# Editing a nanobody against a DUF6292 protein

A phenylalanine in a helix near the target's C-terminus lies amid the starting nanobody's side chains, touched by CDR1, CDR3 and framework alike. The target is a DUF6292 domain-containing protein from Streptosporangiales, possibly just one domain of it. All structures and binding effects here are model predictions, and experiments might show something different.

Target: MAIRHVEPYTDEWLQQPISYVQQVVELLGDEVADWWEGPCDPRDATLRLTDGTALVWDEESGWRLGTFVSGGRGRHTELTGVRYLGHGLLPRPERVPSALQDARAGVGASSAWRPCYRSHRNCRDGFDVALDFYALA

Starting nanobody: EVQLVESGGGLVQTGDSLRLSCAASGSNIEDIISAWFRQAPGKQRELVARVSDYVRPGYADFAKVRFTISRDTAKQTVYLQMSSLRPEDTAVYYCAVLDDVDAYWGQGTQVTVSS

Backbone model:
């Protein structure tokens, strides 16, 4: 198997998750008031929602929801009342709206327990190849 | 087990069109992302196009005008329609699918575009 080689901590590497997250932003539409990428280690992104909550994605635990406390571009997002949406690291973008509703209701695959799907320190576990499927031209 | 078999490659001349096909088995392509990648000699594999039922197709810059990805879910087949082919499109073209974080690849089909 030929693996596309993207060097960690390059601009290209840092941008890989944005293609995935952007598709979720598009599907949530007007519900997303603002969104940004956070720091790396792990790579993450935040979607600030119009109701005062935020969704955060990170490459270790997937999506989580909570009440927005603080954050901004390049900074870690602080949430209270956190629930993880479940469904892995890269749930199909169209599943995220229903998973969000489940997390709001405290049902389904949602959980207060942080899942550990992978370590961001494992740079060669194939995750970056999966992110390439979401690349935008 | 997911299996992908590409066909439709070959030797063509500049300006020609080709349609690549990818027969998928072991999964439902409507539930996953389908994509074409290519790898030219001495270069890294690069995304050409992707499609799913849930987002509009995405294309690399070089493909936006000249290539179209599509699917026939009844036949479980993914297509890449290539037009106005150029020598720089010469590469092995790989069908690929992504199920969550698990990628599956075909063995590739050679496309060679002569002057």
């Amino acid at each position: 198997m030929a693996i596309r080689h993207v060097e960690p901590y390059t601009d290209e590497w840092l941008q890989q998750p944005i293609s995935y997250v952007q598709q979720v932003v598009e599907l949530l539409g007007d519900e997303v008031a603002d969104w940004w990428e956070g720091p790396c280690d792990p790579r993450d992104a935040t979607l600030r929602l119009t109701d005062g909550t935020a969704l955060v994605w990170d490459e270790e635990s997937g999506w989580r929801l909570g009440t927005f406390v603080s954050g901004g571009r390049g900074r870690h997002t602080e949430l209270t009342g956190v629930r993880y949406l479940g469904h892995g690291l890269l749930p199909r973008p169209e599943r995220v709206p229903s998973a969000l509703q489940d997390a709001r209701a405290g049902v389904g695959a949602s959980s207060a327990w942080r899942p550990c799907y992978r370590s961001h320190r494992n740079c060669r576990d194939g995750f970056d190849v999966a992110l390439d499927f979401y690349a935008l031209a | 087990e997911v299996q992908l078999v590409e066909s439709g490659g070959g030797l063509v001349q500049t300006g020609d069109s080709l349609r690549l096909s990818c027969a998928a088995s072991g999964s439902n392509i409507e539930d996953i992302i389908s994509a074409w990648f290519r790898q030219a000699p001495g270069k890294q594999r690069e995304l050409v196009a992707r499609v799913s039922d849930y987002v509009r197709p995405g294309y690399a810059d070089f493909a936006k005008v000249r290539f179209t990805i599509s699917r026939d879910t009844a036949k479980q087949t993914v297509y890449l329609q290539m037009s106005s082919l150029r020598p720089e499109d010469t590469a092995v073209y790989y069908c690929a699918v992504l199920d969550d974080v698990d990628a599956y690849w075909g063995q590739g089909t050679q496309v060679t575009v002569s002057s």

Numbering runs sequentially along each chain rather than by an antibody scheme, which makes that phenylalanine F133. Each variant is built on and compared with the working design, the best so far. Edited residues always belong to the binder.

Variant 1. I33V/V55I changes a CDR1 residue resting on target F133 and Y134 and a CDR2 residue touching target Q23. It ranks higher and becomes the working design. V33 lies against target R92, while I55 finds no steady partner. Binder E30 and R50 gain hydrogen bonds to target R92 and Q23, respectively. The benefit may come from this resettling, but neither edit can be credited alone.

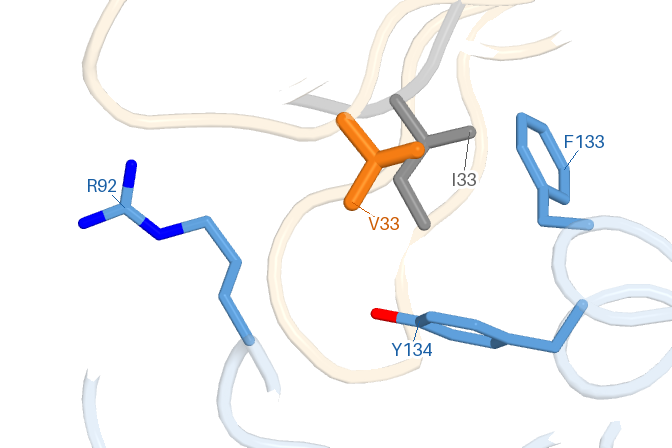
I33V beside target R92, F133 and Y134, with the old side chain gray, the new one orange and target residues blue. Only one of the repeated predictions is pictured each time, with dashes for its possible hydrogen bonds; the text goes by what most predictions agree on, which may be fewer bonds.

Variant 2. Y59R replaces a CDR2 tyrosine that only grazes target L136. Computed binding goes down sharply. The arginine grazes L136 too, while binder V33 trades target R92 for Y134 and binder V101 loses target A130. These small shifts do not explain so large a drop.

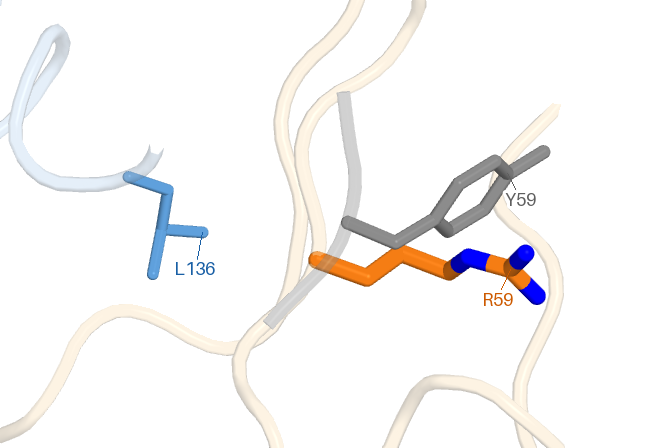
Y59R with target L136.

Variant 3. D31N/D100L removes two aspartates. The backbone of D31 in CDR1 bonds to target R92, and D100 in CDR3 sits on target G88 and hydrogen-bonds to the backbone of L89 and L90. The variant comes out behind in the prediction. Both new residues make only faint contact. Leucine's side chain cannot hydrogen-bond, a plausible cost, though D31N may share the blame.

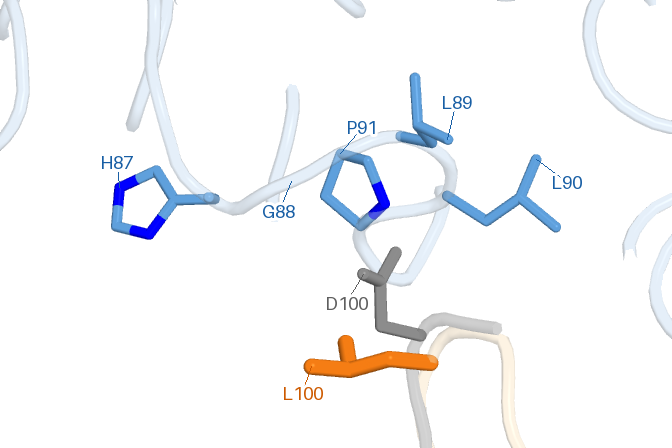
D100L beside the target loop from H87 to P91.

Variant 4. V33I/R50L restores the original isoleucine where valine touches target R92, and replaces a CDR2 arginine that bonds to target Q23 and leans on L136. It ranks much lower. The model cannot place this binder with confidence. Leucine lacks arginine's reach and hydrogen-bond donors, which may matter, but the two edits are not separated here.

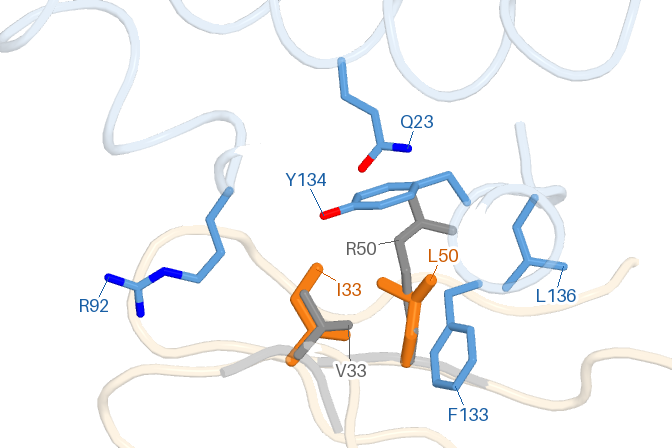
R50L and V33I laid onto the earlier pose, with target Q23, R92, F133, Y134 and L136.

Variant 5. D100F/V101W puts aromatic rings in place of the loop-binding aspartate and its neighbor, which nestles among target L89, L90, F127 and A130. The predicted effect is strongly negative. F100 still touches G88, but the backbone bonds are gone, and W101 reaches target D125 and G126 while giving up L90 and A130. Extra bulk apparently cannot replace the original close fit.

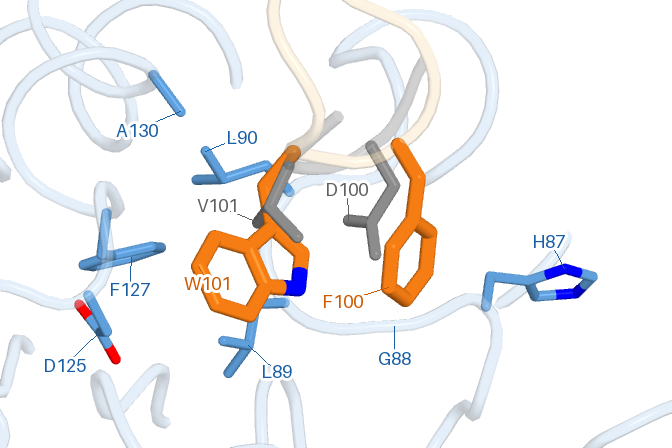
V101W and D100F among target H87 to L90, D125, F127 and A130.

Variant 6. R50Y/A103V changes the arginine that bonds to target Q23 and a CDR3 alanine lying on target F133. The pair is predicted to weaken binding. Y50 keeps the Q23 bond and adds packing on F133 and Y134, and V103 spreads onto target V129 and A130. However, binder F37 loses target D132 and binder W105 loses F133, so the new contacts may come at the framework's expense.

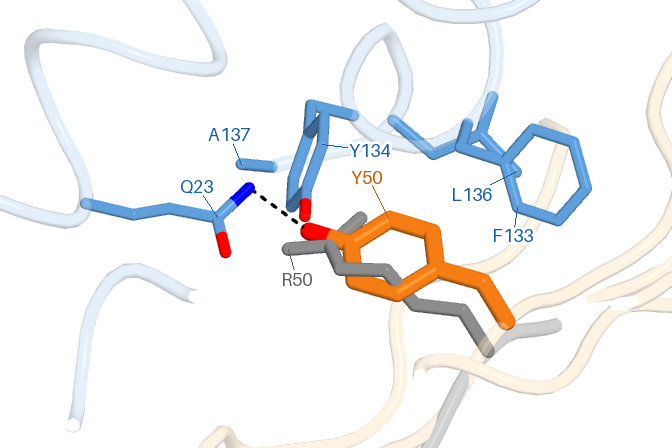
R50Y with target Q23, F133, Y134, L136 and A137.

Variant 7. A35G/Y59I trims a CDR1 alanine that presses on target F133 and replaces the tyrosine at the edge of target L136. The variant ranks lower. G35 scarcely reaches F133, binder W105 loses it, and I59 remains peripheral. Removing the methyl group may loosen the enclosure around the ring, although Y59I could contribute as well.

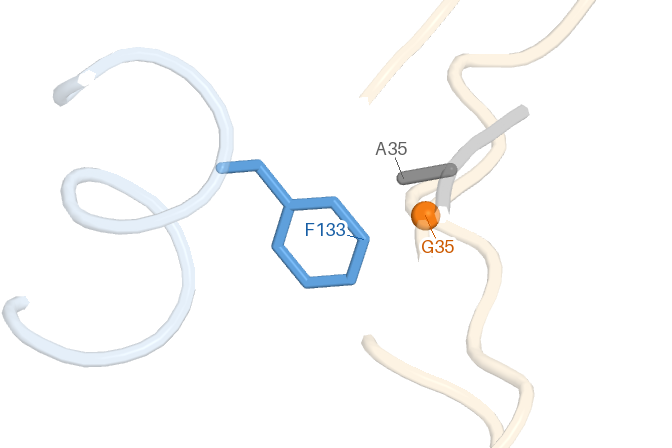
A35G with target F133.

Variant 8. D100W alone replaces the aspartate bonded to the backbone of target L89 and L90. It falls far behind in the prediction. No reliable binding arrangement emerges. A carboxylate can accept hydrogen bonds from backbone NH groups, whereas a bulky indole cannot do that job, so the edit probably removes an anchor.

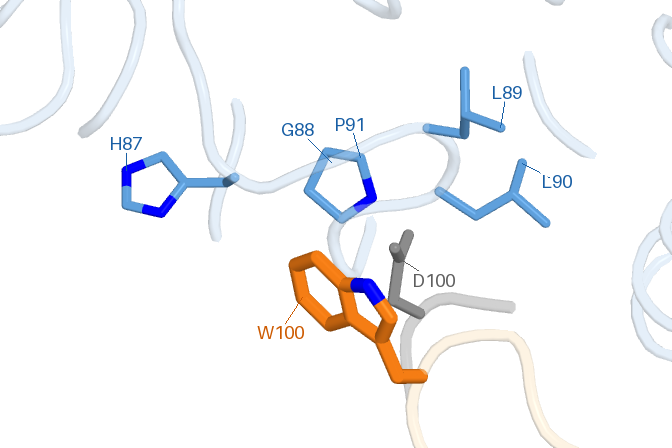
D100W beside target H87, G88, L89, L90 and P91.

Variant 9. A103S adds a hydroxyl to the alanine on target F133. Computed binding goes up, and the edit joins the working design. Serine keeps the F133 contact. Binder L47 moves from target F133 and L136 to A135, binder R50 bonds to the A135 backbone, and binder I55 meets target E94. The hydroxyl shows no target bond of its own, so the gain may be indirect.

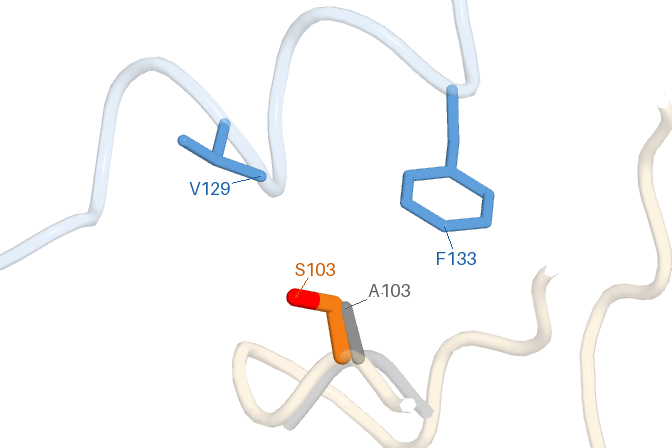
A103S with target V129 and F133.

Variant 10. D53L changes a CDR2 aspartate that lies against target E94 and bonds to it through its own backbone. The ranking is essentially unchanged, and the edit is not kept. Leucine only brushes target R92 and E94. Relief from having two acidic side chains close together may offset the lost contact.

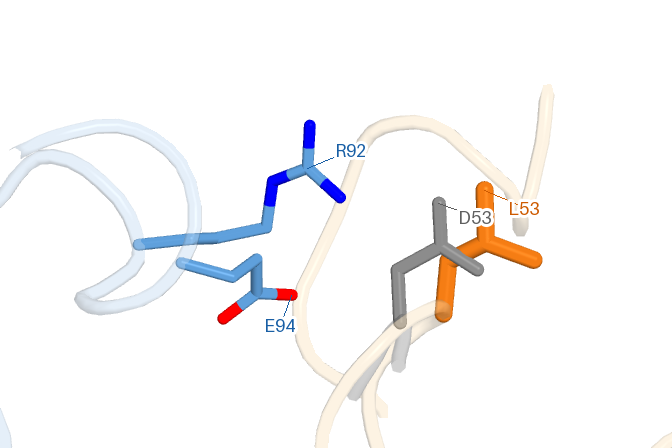
D53L with target R92 and E94.

Variant 11. R50L/D100G replaces the arginine, which now engages target Q23, Y134 and the A135 backbone, and the aspartate holding target L89 and L90. This is predicted to weaken binding greatly. The model settles on no trustworthy complex. Neither replacement has a hydrogen-bonding side chain, so two separate attachments are probably lost at once.

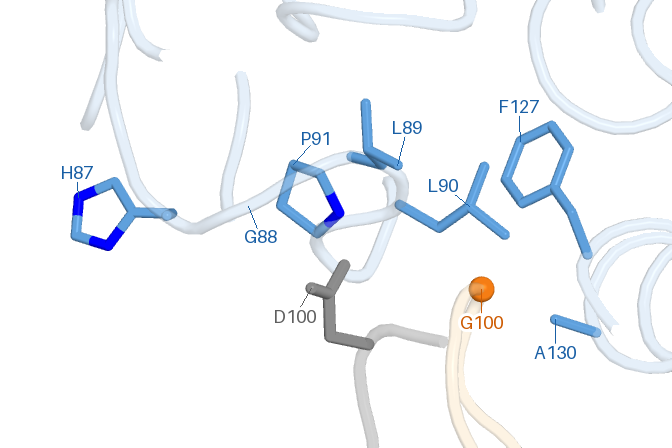
D100G laid onto the earlier pose, with target H87 to P91, F127 and A130.

Variant 12. R50P/L98I changes the same arginine and a CDR3 leucine resting on target A130 and F133. The variant ranks far lower. The binder shifts position, with P50 hardly touching F133 and I98 making no lasting contact. Proline cannot make arginine's bonds and may distort the strand, while isoleucine's branch near the backbone may fit poorly.

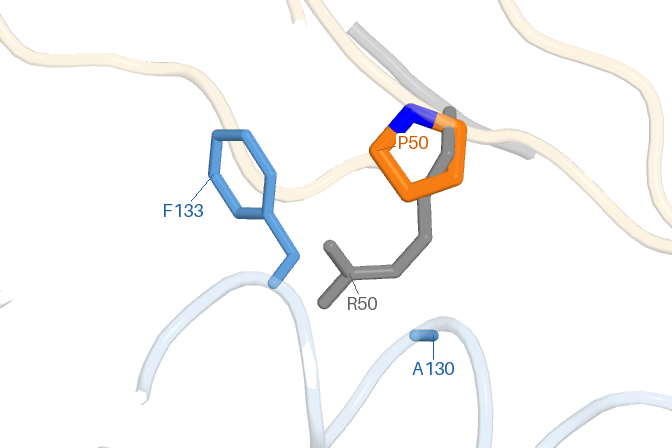
R50P with target A130 and F133, the old binder laid onto the new pose.

Variant 13. R50I alone replaces the arginine spanning target Q23, Y134 and A135. The predicted effect is large and negative. The binder's placement becomes uncertain. This isolates position 50 and suggests that it needs length and polar bonding, which would also fit the milder loss in the tyrosine-containing variant 6.

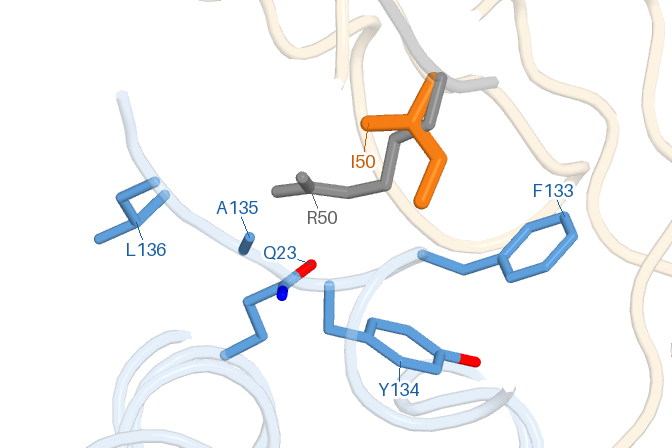
R50I laid onto the earlier pose, with target Q23 and F133 to L136.

Variant 14. D53Q/D100S puts neutral polar residues in place of the aspartates at target E94 and the G88 to L90 loop. Computed binding drops steeply. Neither new residue holds onto the target, and binder R50 loses its bond to target A135. Since position 53 tolerated leucine, D100S is the likelier cause, suggesting that polarity alone cannot substitute for the carboxylate.

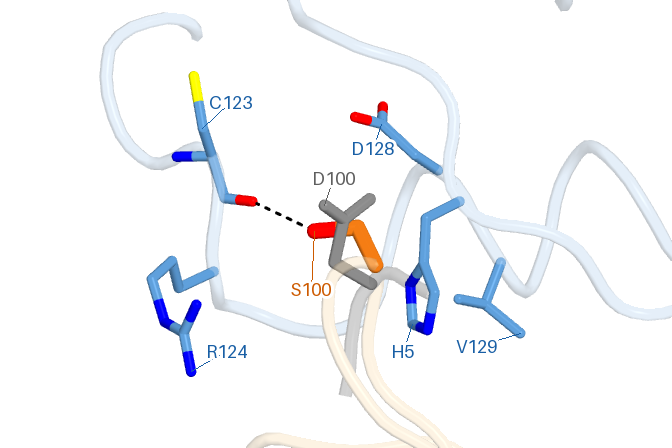
D100S with target H5, C123, R124, D128 and V129, the old binder laid onto the new pose.

Variant 15. D31W/L98F enlarges the residue whose backbone bonds to target R92 and the leucine on target A130 and F133. It comes out far behind in the prediction. The model offers no dependable fit to inspect. Either ring could crowd a surface that the smaller residue already reaches.

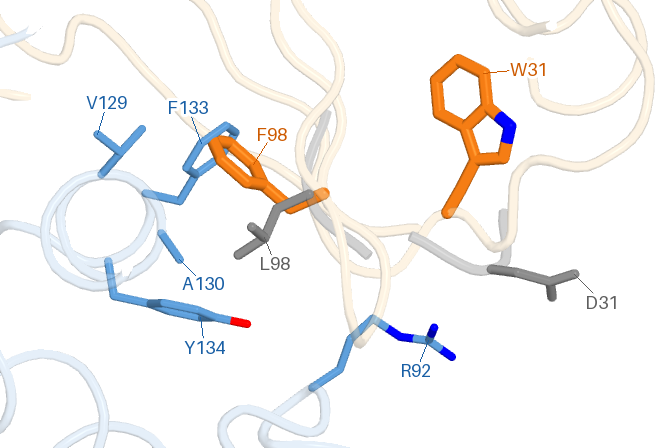
L98F and D31W laid onto the earlier pose, with target R92, V129, A130, F133 and Y134.

Variant 16. S52L/Y59R replaces a CDR2 serine hydrogen-bonded to target E94 and the tyrosine, which now has no steady target contact. The predicted effect is positive, and both edits enter the working design. L52 has no steady partner, and R59 just skims target A137. Around them, binder R56 gains a salt bridge to target E26, binder Y54 meets target L27, and binder R50 switches its backbone partner from target A135 to F133, though binder R45 loses a salt bridge to target D132. CDR2 may simply sit better. Y59R alone fared badly in an earlier background, so its effect may depend on context, or S52L may outweigh it.

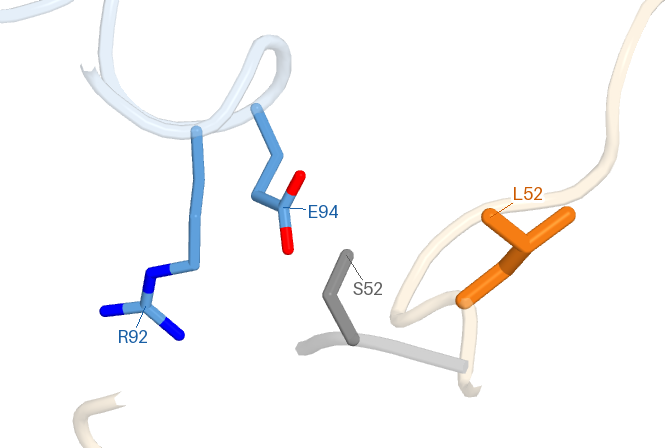
S52L with target R92 and E94.

Variant 17. I32M/P57H changes a CDR1 isoleucine at the fringe of target R92 and a CDR2 proline resting on target E26. It ranks much lower. M32 stays marginal and H57 loses touch with the target. The salt bridges from binder D53 to target R92 and from binder R56 to target E26 disappear. Proline's rigidity may have been holding CDR2 in shape, although I32M is not tested separately.

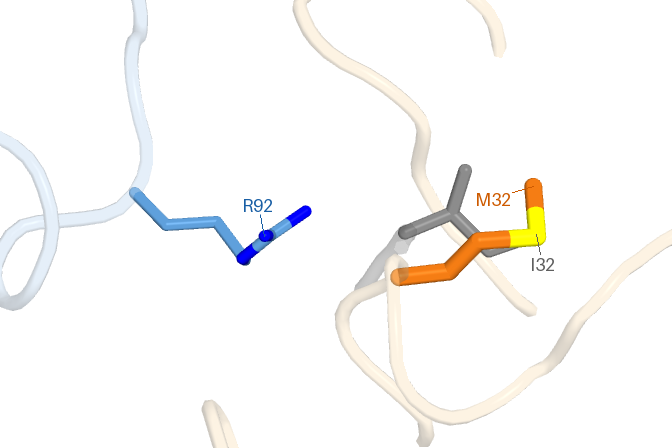
I32M with target R92.

Variant 18. V33I/P57D changes the valine on target R92 and the proline on target E26. Computed binding goes down. I33 keeps R92 and adds target Y134, but D57 has no stable contact. An aspartate near E26 could be repelled, and the loop again loses its proline, though the return to isoleucine may also cost something.

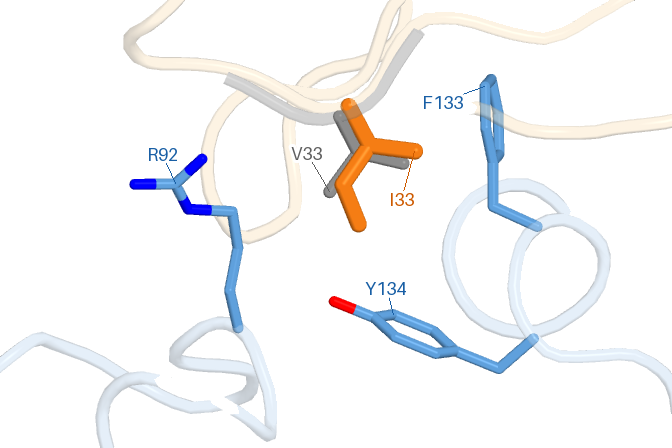
V33I with target R92, F133 and Y134.

The best design overall is variant 16, carrying I33V/S52L/V55I/Y59R/A103S. It ranks far higher than the start, and its predicted interface is a confident one.

Final nanobody: EVQLVESGGGLVQTGDSLRLSCAASGSNIEDIVSAWFRQAPGKQRELVARVLDYIRPGRADFAKVRFTISRDTAKQTVYLQMSSLRPEDTAVYYCAVLDDVDSYWGQGTQVTVSS

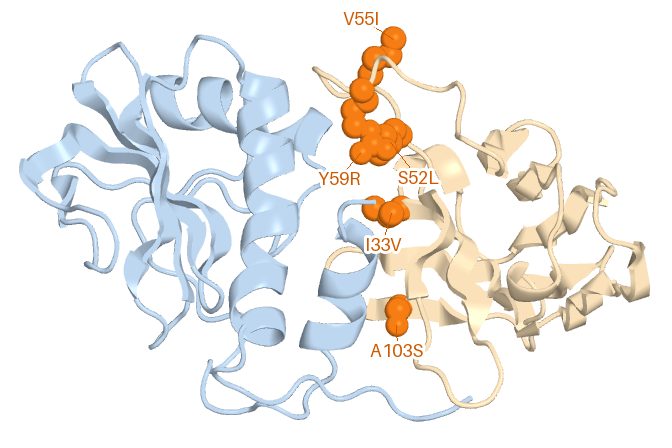
The final complex, with the target pale blue, the binder pale orange and the side chains that differ from the start as orange spheres.

The predictions favor a binder that encloses target F133 with small A35, A96 and S103, aliphatic L98 and the framework aromatics F37 and W105. Beside these, compact V101 suits the hydrophobic patch of target L89, L90, F127 and A130. Variants with larger side chains at 98, 101 or 103, or glycine at 35, all rank lower, though each carries a second edit.

The clearest preferences are polar: arginine at binder position 50, reaching target Q23 and the backbone near F133, and aspartate at 100, gripping the backbone of target L89 and L90. Every variant that replaces either ranks lower, so hydrophobic swaps there are best avoided. At the rim, the favored design has V33 against target R92, a salt bridge from R56 to target E26 and proline at 57, while position 53 appears more tolerant. On this target, the computed gains come with edits that leave these anchors intact and seem to let their neighbors settle.